Refining a minibinder against UPF0102 protein RiCNE_12850

The starting design is a helical binder of 66 residues, and its target is the UPF0102 protein RiCNE_12850. All structures and changes in binding described here come from computation, not experiment.

Target: MRKITLGLIAEYIAIIIYKIKFYQILYHRKRYYVGEIDIIALRGKQLVFIEVKARCSDVDDRILSTHQQMRIKRATSMFLSSNPKYQNYQVRFDLIIIKPYSIPIIIENAW

Starting design: GEREFFSFLVDLATAYLDGDKERAARIIREFLRRNRRDSRSKNQSVRVYYFYAAAFKPVLEDLLDD

This is the structural model for those sequences.
Amino acid sequence: MRKITLGLIAEYIAIIIYKIKFYQILYHRKRYYVGEIDIIALRGKQLVFIEVKARCSDVDDRILSTHQQMRIKRATSMFLSSNPKYQNYQVRFDLIIIKPYSIPIIIENAW
Amino acid sequence: GEREFFSFLVDLATAYLDGDKERAARIIREFLRRNRRDSRSKNQSVRVYYFYAAAFKPVLEDLLDD
């Protein structure tokens, strides 16, 4: 039986959305000891580190905990250290919210 | 509307998750074909679908190049 979760489906929806916006998807679920990044995408000289939230209600999901923000920033630092060719690229952190029966909501520069 | 587009996204995401590139390509082609004849409509929802259909063309080409 395949292990399909709501979060994983939402992550692939996010991948599709960024692909149609002409981003190259570099990694999905890039993990480090210090943290994890759901999606890393590239367009031109811009690296985008994307957090995906799948929600079933209209409750405001736009706030990431300070803990999650720090984990993502730490993992981003590790990625940049490991990939020096991107050291001069613009870095952006996005939040994408996937709600059933709705068009996905992207919040650019969410933190 | 949005419900039908969300269902399309779920179907496509599921095909991606399964690694089924042929199914993913079929899903996109059917979406594009179904929405092709509505390009002359004054309905803004139909025009939005045709915009997304054009945006998905590069995604389809990427799937077929593998």

The binder's first helix lies against a hydrophobic target helix, with binder Leu9, Leu12, Ala13, Tyr16 and Leu17 covering a stretch from target Ile4 to Ile17. Binder Glu2, Arg3 and Phe6 meet the target loop around Pro100 and Tyr101. From the third helix, Phe56, Pro58 and Val59 reach the patch around target Ile20 and Phe22, and Asp62 forms a salt bridge with target Lys19.

1. Summary for L17I: a predicted improvement. Binder Leu17 rests on target Ile4, Leu8 and Tyr12. Isoleucine keeps all three and adds target Ile9, although binder Ala13 loses touch with target Ile13. Branching closer to the backbone seems to fit this greasy patch better at the same size. The swap is carried forward.

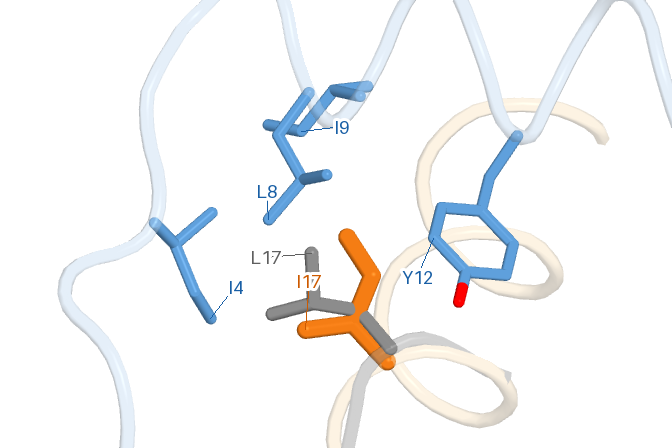
L17I beside target Ile4, Leu8, Ile9 and Tyr12, with the old side chain gray, the new one orange and the target's residues blue. Here and below, any dashes link polar atoms that lie close in one sampled model; a bond that most other predictions lack is treated as absent in the text.

2. Consider L12W with F56K, which is expected to worsen binding greatly. Binder Leu12 and Phe56 cover target Ile16 and Ile20, respectively, and the variant has no reliable bound structure. Tryptophan may be too bulky, or lysine's charge may suit an isoleucine surface poorly. Both are dropped.

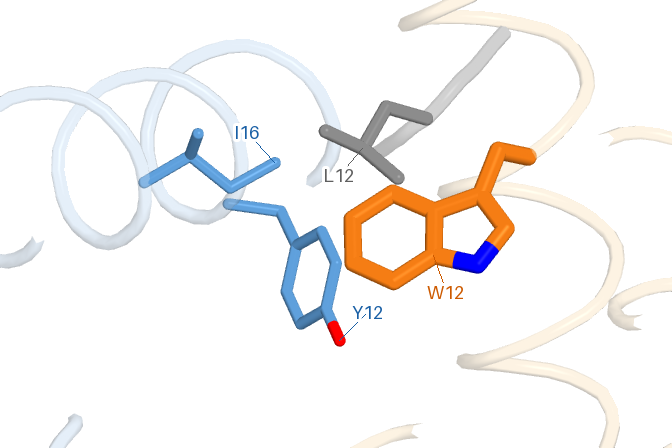
L12W with target Tyr12 and Ile16.

3. Per the model, combining R3Y, F6V, L12Y and Y49M probably lowers affinity sharply. Before the swaps, binder Arg3, Phe6 and Tyr49 touch the target loop between Lys99 and Ile103, while Leu12 meets target Ile16. Afterward, the binder cannot be placed with confidence. Valine may be too short to replace the Phe6 ring, though any of the swaps could contribute. None is kept.

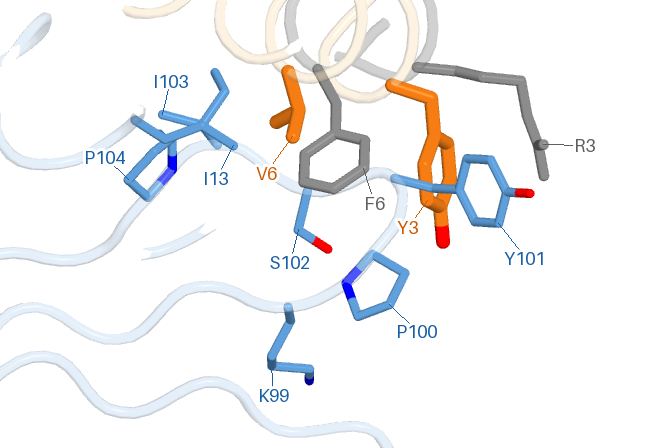
F6V and R3Y, laid onto the earlier pose, near target Lys99, Pro100 and Tyr101.

4. Summary for R3K, F6L, Y49R and A55D: a large predicted setback. The binder shifts, and its Leu6 touches target Tyr101 and Ser102, giving up the hold that Phe6 has on Lys99 and Pro100. Binder Lys3 and Arg49 lose the contacts with target Tyr101 and Ile103. Binder Asp55 only grazes target Phe22, whereas alanine sits on Ile20. A weaker grip on the loop is a plausible cause, and the set is discarded.

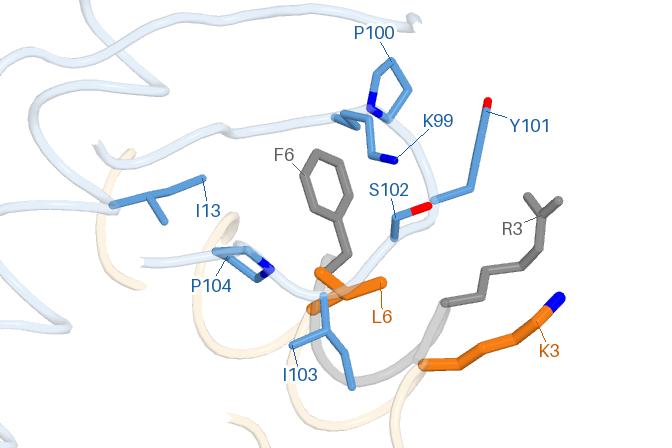
F6L and R3K near target Lys99, Pro100, Tyr101 and Ser102.

5. Consider Y16L, D18K, V46A and D62E, which together are predicted to leave binding about the same. Binder Leu16 covers target Tyr12 and Ile16 just as tyrosine does, and Lys18 leans on target Ile4, which aspartate only brushes. Binder position 46 has no lasting target contact either way. Glu62 keeps the charge of Asp62 but loses its salt bridge to target Lys19. Gains and losses may cancel, and the best design so far stands.

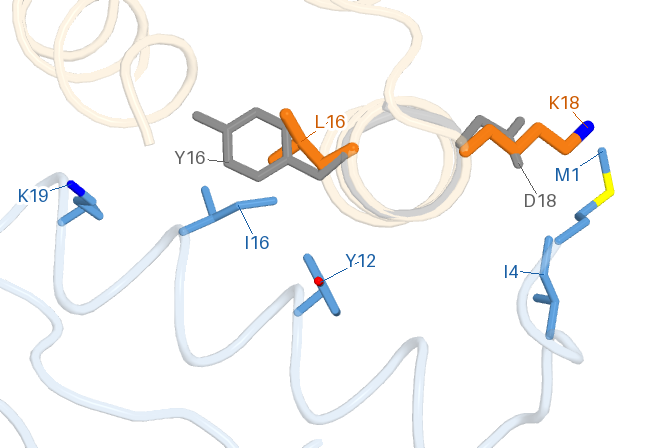
Y16L and D18K with target Met1, Ile4, Tyr12, Ile16 and Lys19.

6. Per the model, I17N with V59G probably weakens binding severely. Binder Ile17 fills the patch around target Leu8 and Ile9, and Val59 lies against target Lys19. No dependable complex emerges once they are replaced. Asparagine brings a polar group to a nonpolar surface, and glycine removes a side chain and tends to loosen a helix, so either could be responsible. Neither is retained.

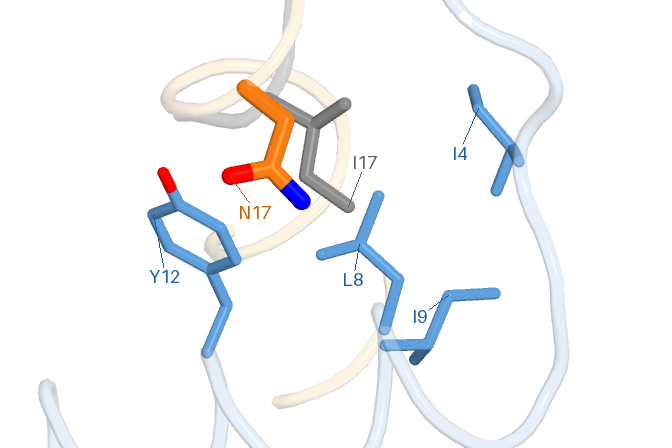
I17N, laid onto the earlier pose, among target Ile4, Leu8, Ile9 and Tyr12.

7. Summary for A13Y: a major setback in predicted binding. Binder Ala13 sits against target Tyr12. With tyrosine, the binder docks differently: the ring meets target Leu6, Ile9, Ala10, Ile13 and Ile98 through Pro100, and the side chain hydrogen bonds to the backbone of target Arg55 and Ile98. The original arrangement apparently has no room for it, and a well-surrounded side chain need not mean a better complex. Alanine stays.

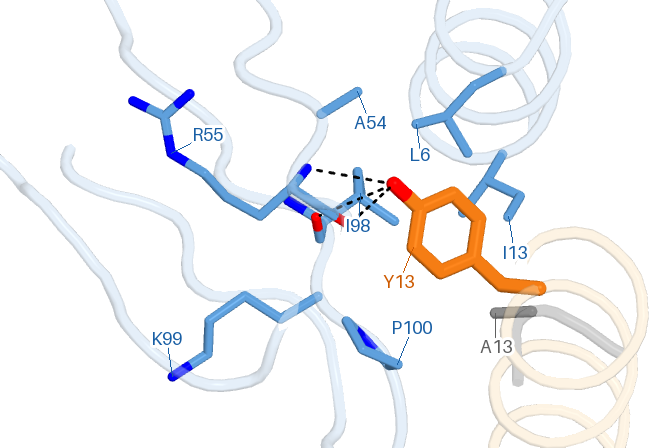
A13Y, with the old binder laid onto the new pose, near target Leu6, Ile13, Arg55 and Ile98.

8. Consider L9K, I17F, D18E and F56L, a set expected to make binding much worse. Binder Leu9 nestles among target Ile13, Ile17 and Pro104, so lysine would put a charge in a hydrophobic pocket. Phenylalanine might also crowd the patch that binder Ile17 occupies. With no trustworthy structure, these remain guesses, as do the effects of the other swaps near target Ile4 and Ile20. The variant is set aside.

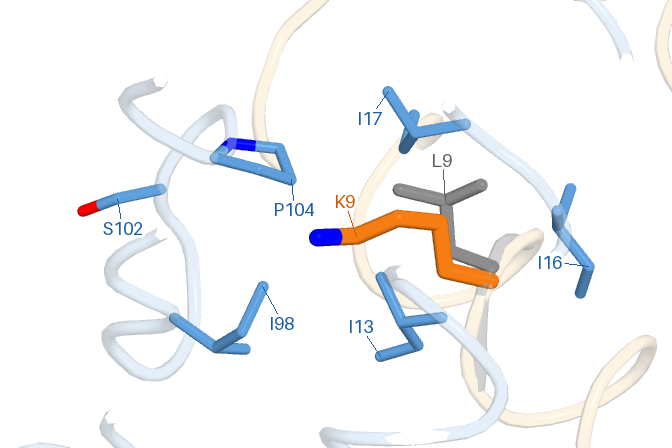
L9K, laid onto the earlier pose, facing target Ile13, Ile16, Ile17 and Pro104.

9. Per the model, Y16L with D18K probably boosts affinity for the target. Binder Leu16 again preserves the contacts with target Tyr12 and Ile16, and Lys18 settles on target Ile4, perhaps helped by its long hydrocarbon stem. Elsewhere, binder Phe5 gains target Ile17 while binder Val10 loses target Ile9. Variant 5 differs only by V46A and D62E, so those appear to cancel the benefit, plausibly through the lost salt bridge. Y16L and D18K join the best design so far.

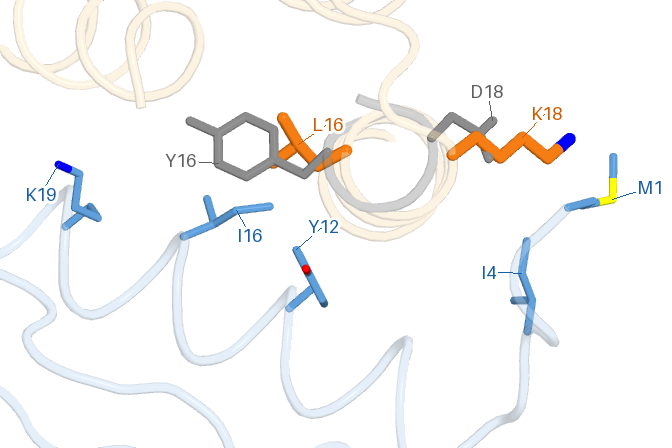
Y16L and D18K beside target Met1, Ile4, Tyr12, Ile16 and Lys19.

10. Summary for R3Y, F6L, L16M and L60I: a steep predicted decline. The swaps replace binder Arg3 and Phe6 on the target loop, Leu16 on target Tyr12 and Ile16, and Leu60, which has no stable target contact. The resulting placement is too uncertain to interpret. As in variants 3 and 4, positions 3 and 6 change together, which casts suspicion on the loop contacts without isolating either. Nothing is carried forward.

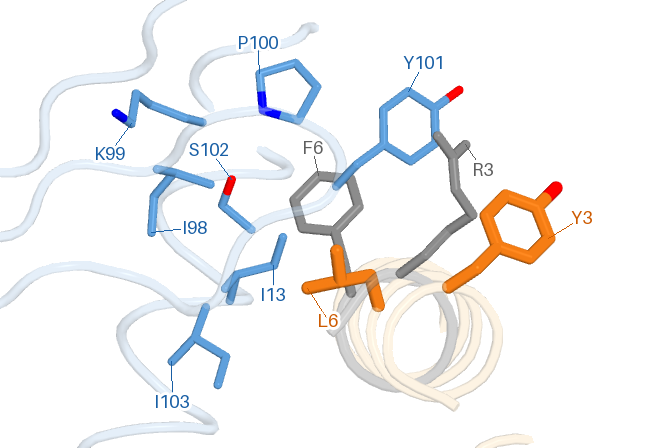
F6L and R3Y, laid onto the earlier pose, by target Lys99, Pro100 and Tyr101.

11. Consider F6Q with L63Y, which is predicted to harm binding badly. The variant yields no credible complex. Binder Leu63 has no persistent target contact, whereas Phe6 spreads across target Lys99, Pro100 and Tyr101. Losing that ring to a polar side chain is the likelier cause, although tyrosine could disturb the binder too. Both swaps are left behind.

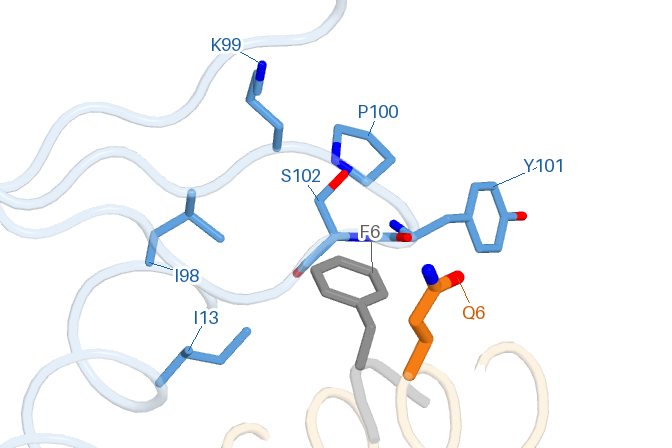
F6Q, laid onto the earlier pose, next to target Lys99, Pro100 and Tyr101.

12. Per the model, L63V probably does little to alter affinity. Neither leucine nor valine at this spot on the binder's third helix touches the target consistently, which may explain why trimming it matters so little. Leucine remains.

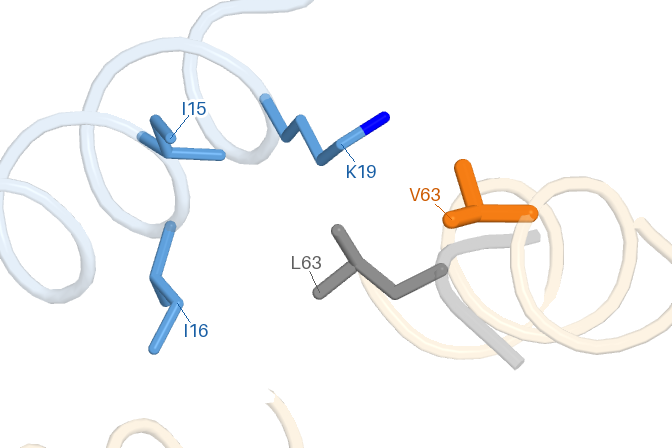
L63V with target Ile15, Ile16 and Lys19.

13. Summary for E4G, A55G, F56L and P58H: an improvement in predicted binding. Binder His58 rests on target Phe22, a contact that Pro58 has lost by this stage. Binder Leu56 keeps the contact that Phe56 makes with target Ile20, and Gly55 newly skims target Lys19, Ile20 and Phe22. Binder position 4 stays clear of the target. Smaller side chains and the removal of a proline may let the third helix settle closer, but no single swap can take the credit. All four are kept, including F56L, which also appears in the much poorer variant 8.

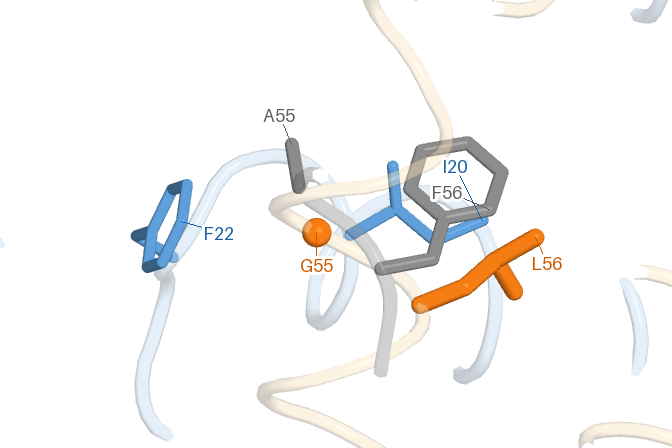
F56L and A55G beside target Ile20 and Phe22.

14. Consider F5Y, I17Q, Y52F and A54M, which are expected to cut binding strength heavily. Beforehand, binder Phe5 touches target Ile17, Tyr52 touches target Ile20, and Ala54 grazes target Phe22. Afterward, the docking is unresolved. As in variant 6, a polar amide replaces binder Ile17 on its hydrophobic patch, making I17Q a reasonable suspect. The set is dropped.

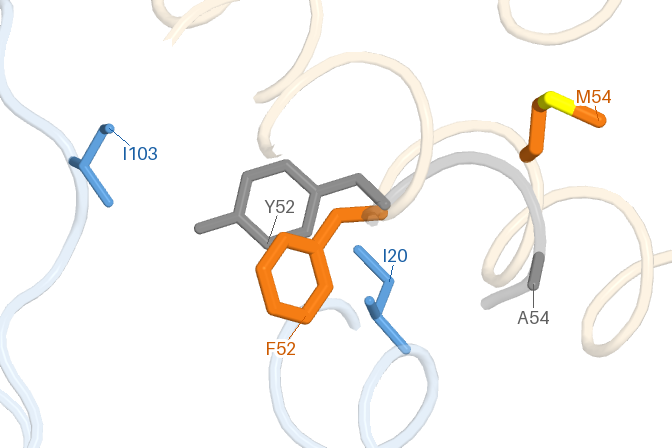
Y52F and A54M, laid onto the earlier pose, with target Ile20 and Ile103.

15. Per the model, L9V with V59I probably reduces affinity by a wide margin. Binder Leu9 now reaches target Ile13, Ile16, Ile17 and Pro104, and Val59 lies on target Lys19 and Ile20. Though both swaps are conservative, no convincing bound arrangement remains. Valine may underfill the pocket, or isoleucine may crowd the third helix's contact. Neither is adopted.

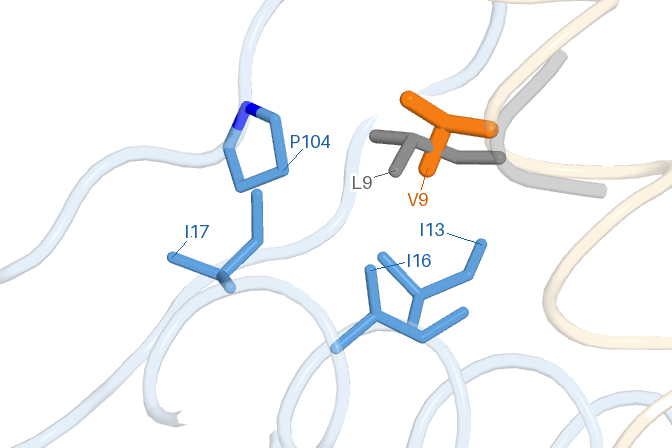
L9V, laid onto the earlier pose, among target Ile13, Ile16, Ile17 and Pro104.

16. Summary for Y50R: a neutral change in predicted binding. Binder position 50 makes no lasting target contact with either side chain, so the added charge presumably has little to act on. Tyrosine stays.

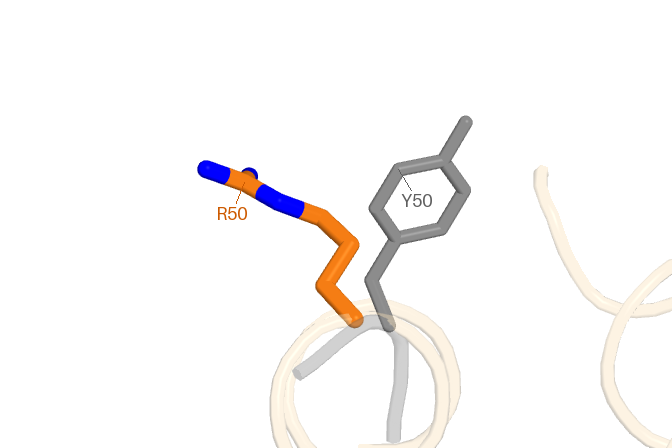
Y50R, with no target residue close enough to be drawn.

The best design overall is variant 13, which carries E4G, Y16L, L17I, D18K, A55G, F56L and P58H. It is predicted to bind far better than the starting design, with a confidently modelled interface.

Final design: GERGFFSFLVDLATALIKGDKERAARIIREFLRRNRRDSRSKNQSVRVYYFYAAGLKHVLEDLLDD

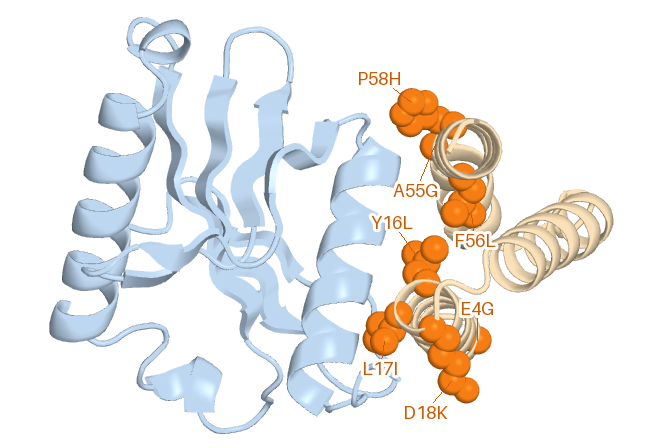
The final complex, with the target pale blue, the binder pale orange and the side chains that differ from the start as orange spheres.

The predictions favor a closely fitted, mostly hydrophobic face. On the binder's first helix, that means isoleucine at 17 for the patch around target Leu8 and Ile9, and a small alanine at 13 against target Tyr12. Leucines at 9, 12 and 16 and phenylalanine at 5 cover the target helix, with Lys18 on target Ile4. Binder Phe6, supported by Glu2 and Arg3, holds the loop around target Pro100 and Tyr101. On the third helix, the favored set is Tyr52, Gly55, Leu56, His58 and Val59 around target Lys19, Ile20 and Phe22, with aspartate tentatively preferred at 62.

The clearest thing to avoid is a bulky ring at binder position 13. The predictions also discourage polar groups at 17, charge or shortening at 9, large rings at 12 and the loss of Phe6, although each of these is seen only alongside other swaps. The single swaps at 50 and 63, away from the contact surface, offer no predicted gain.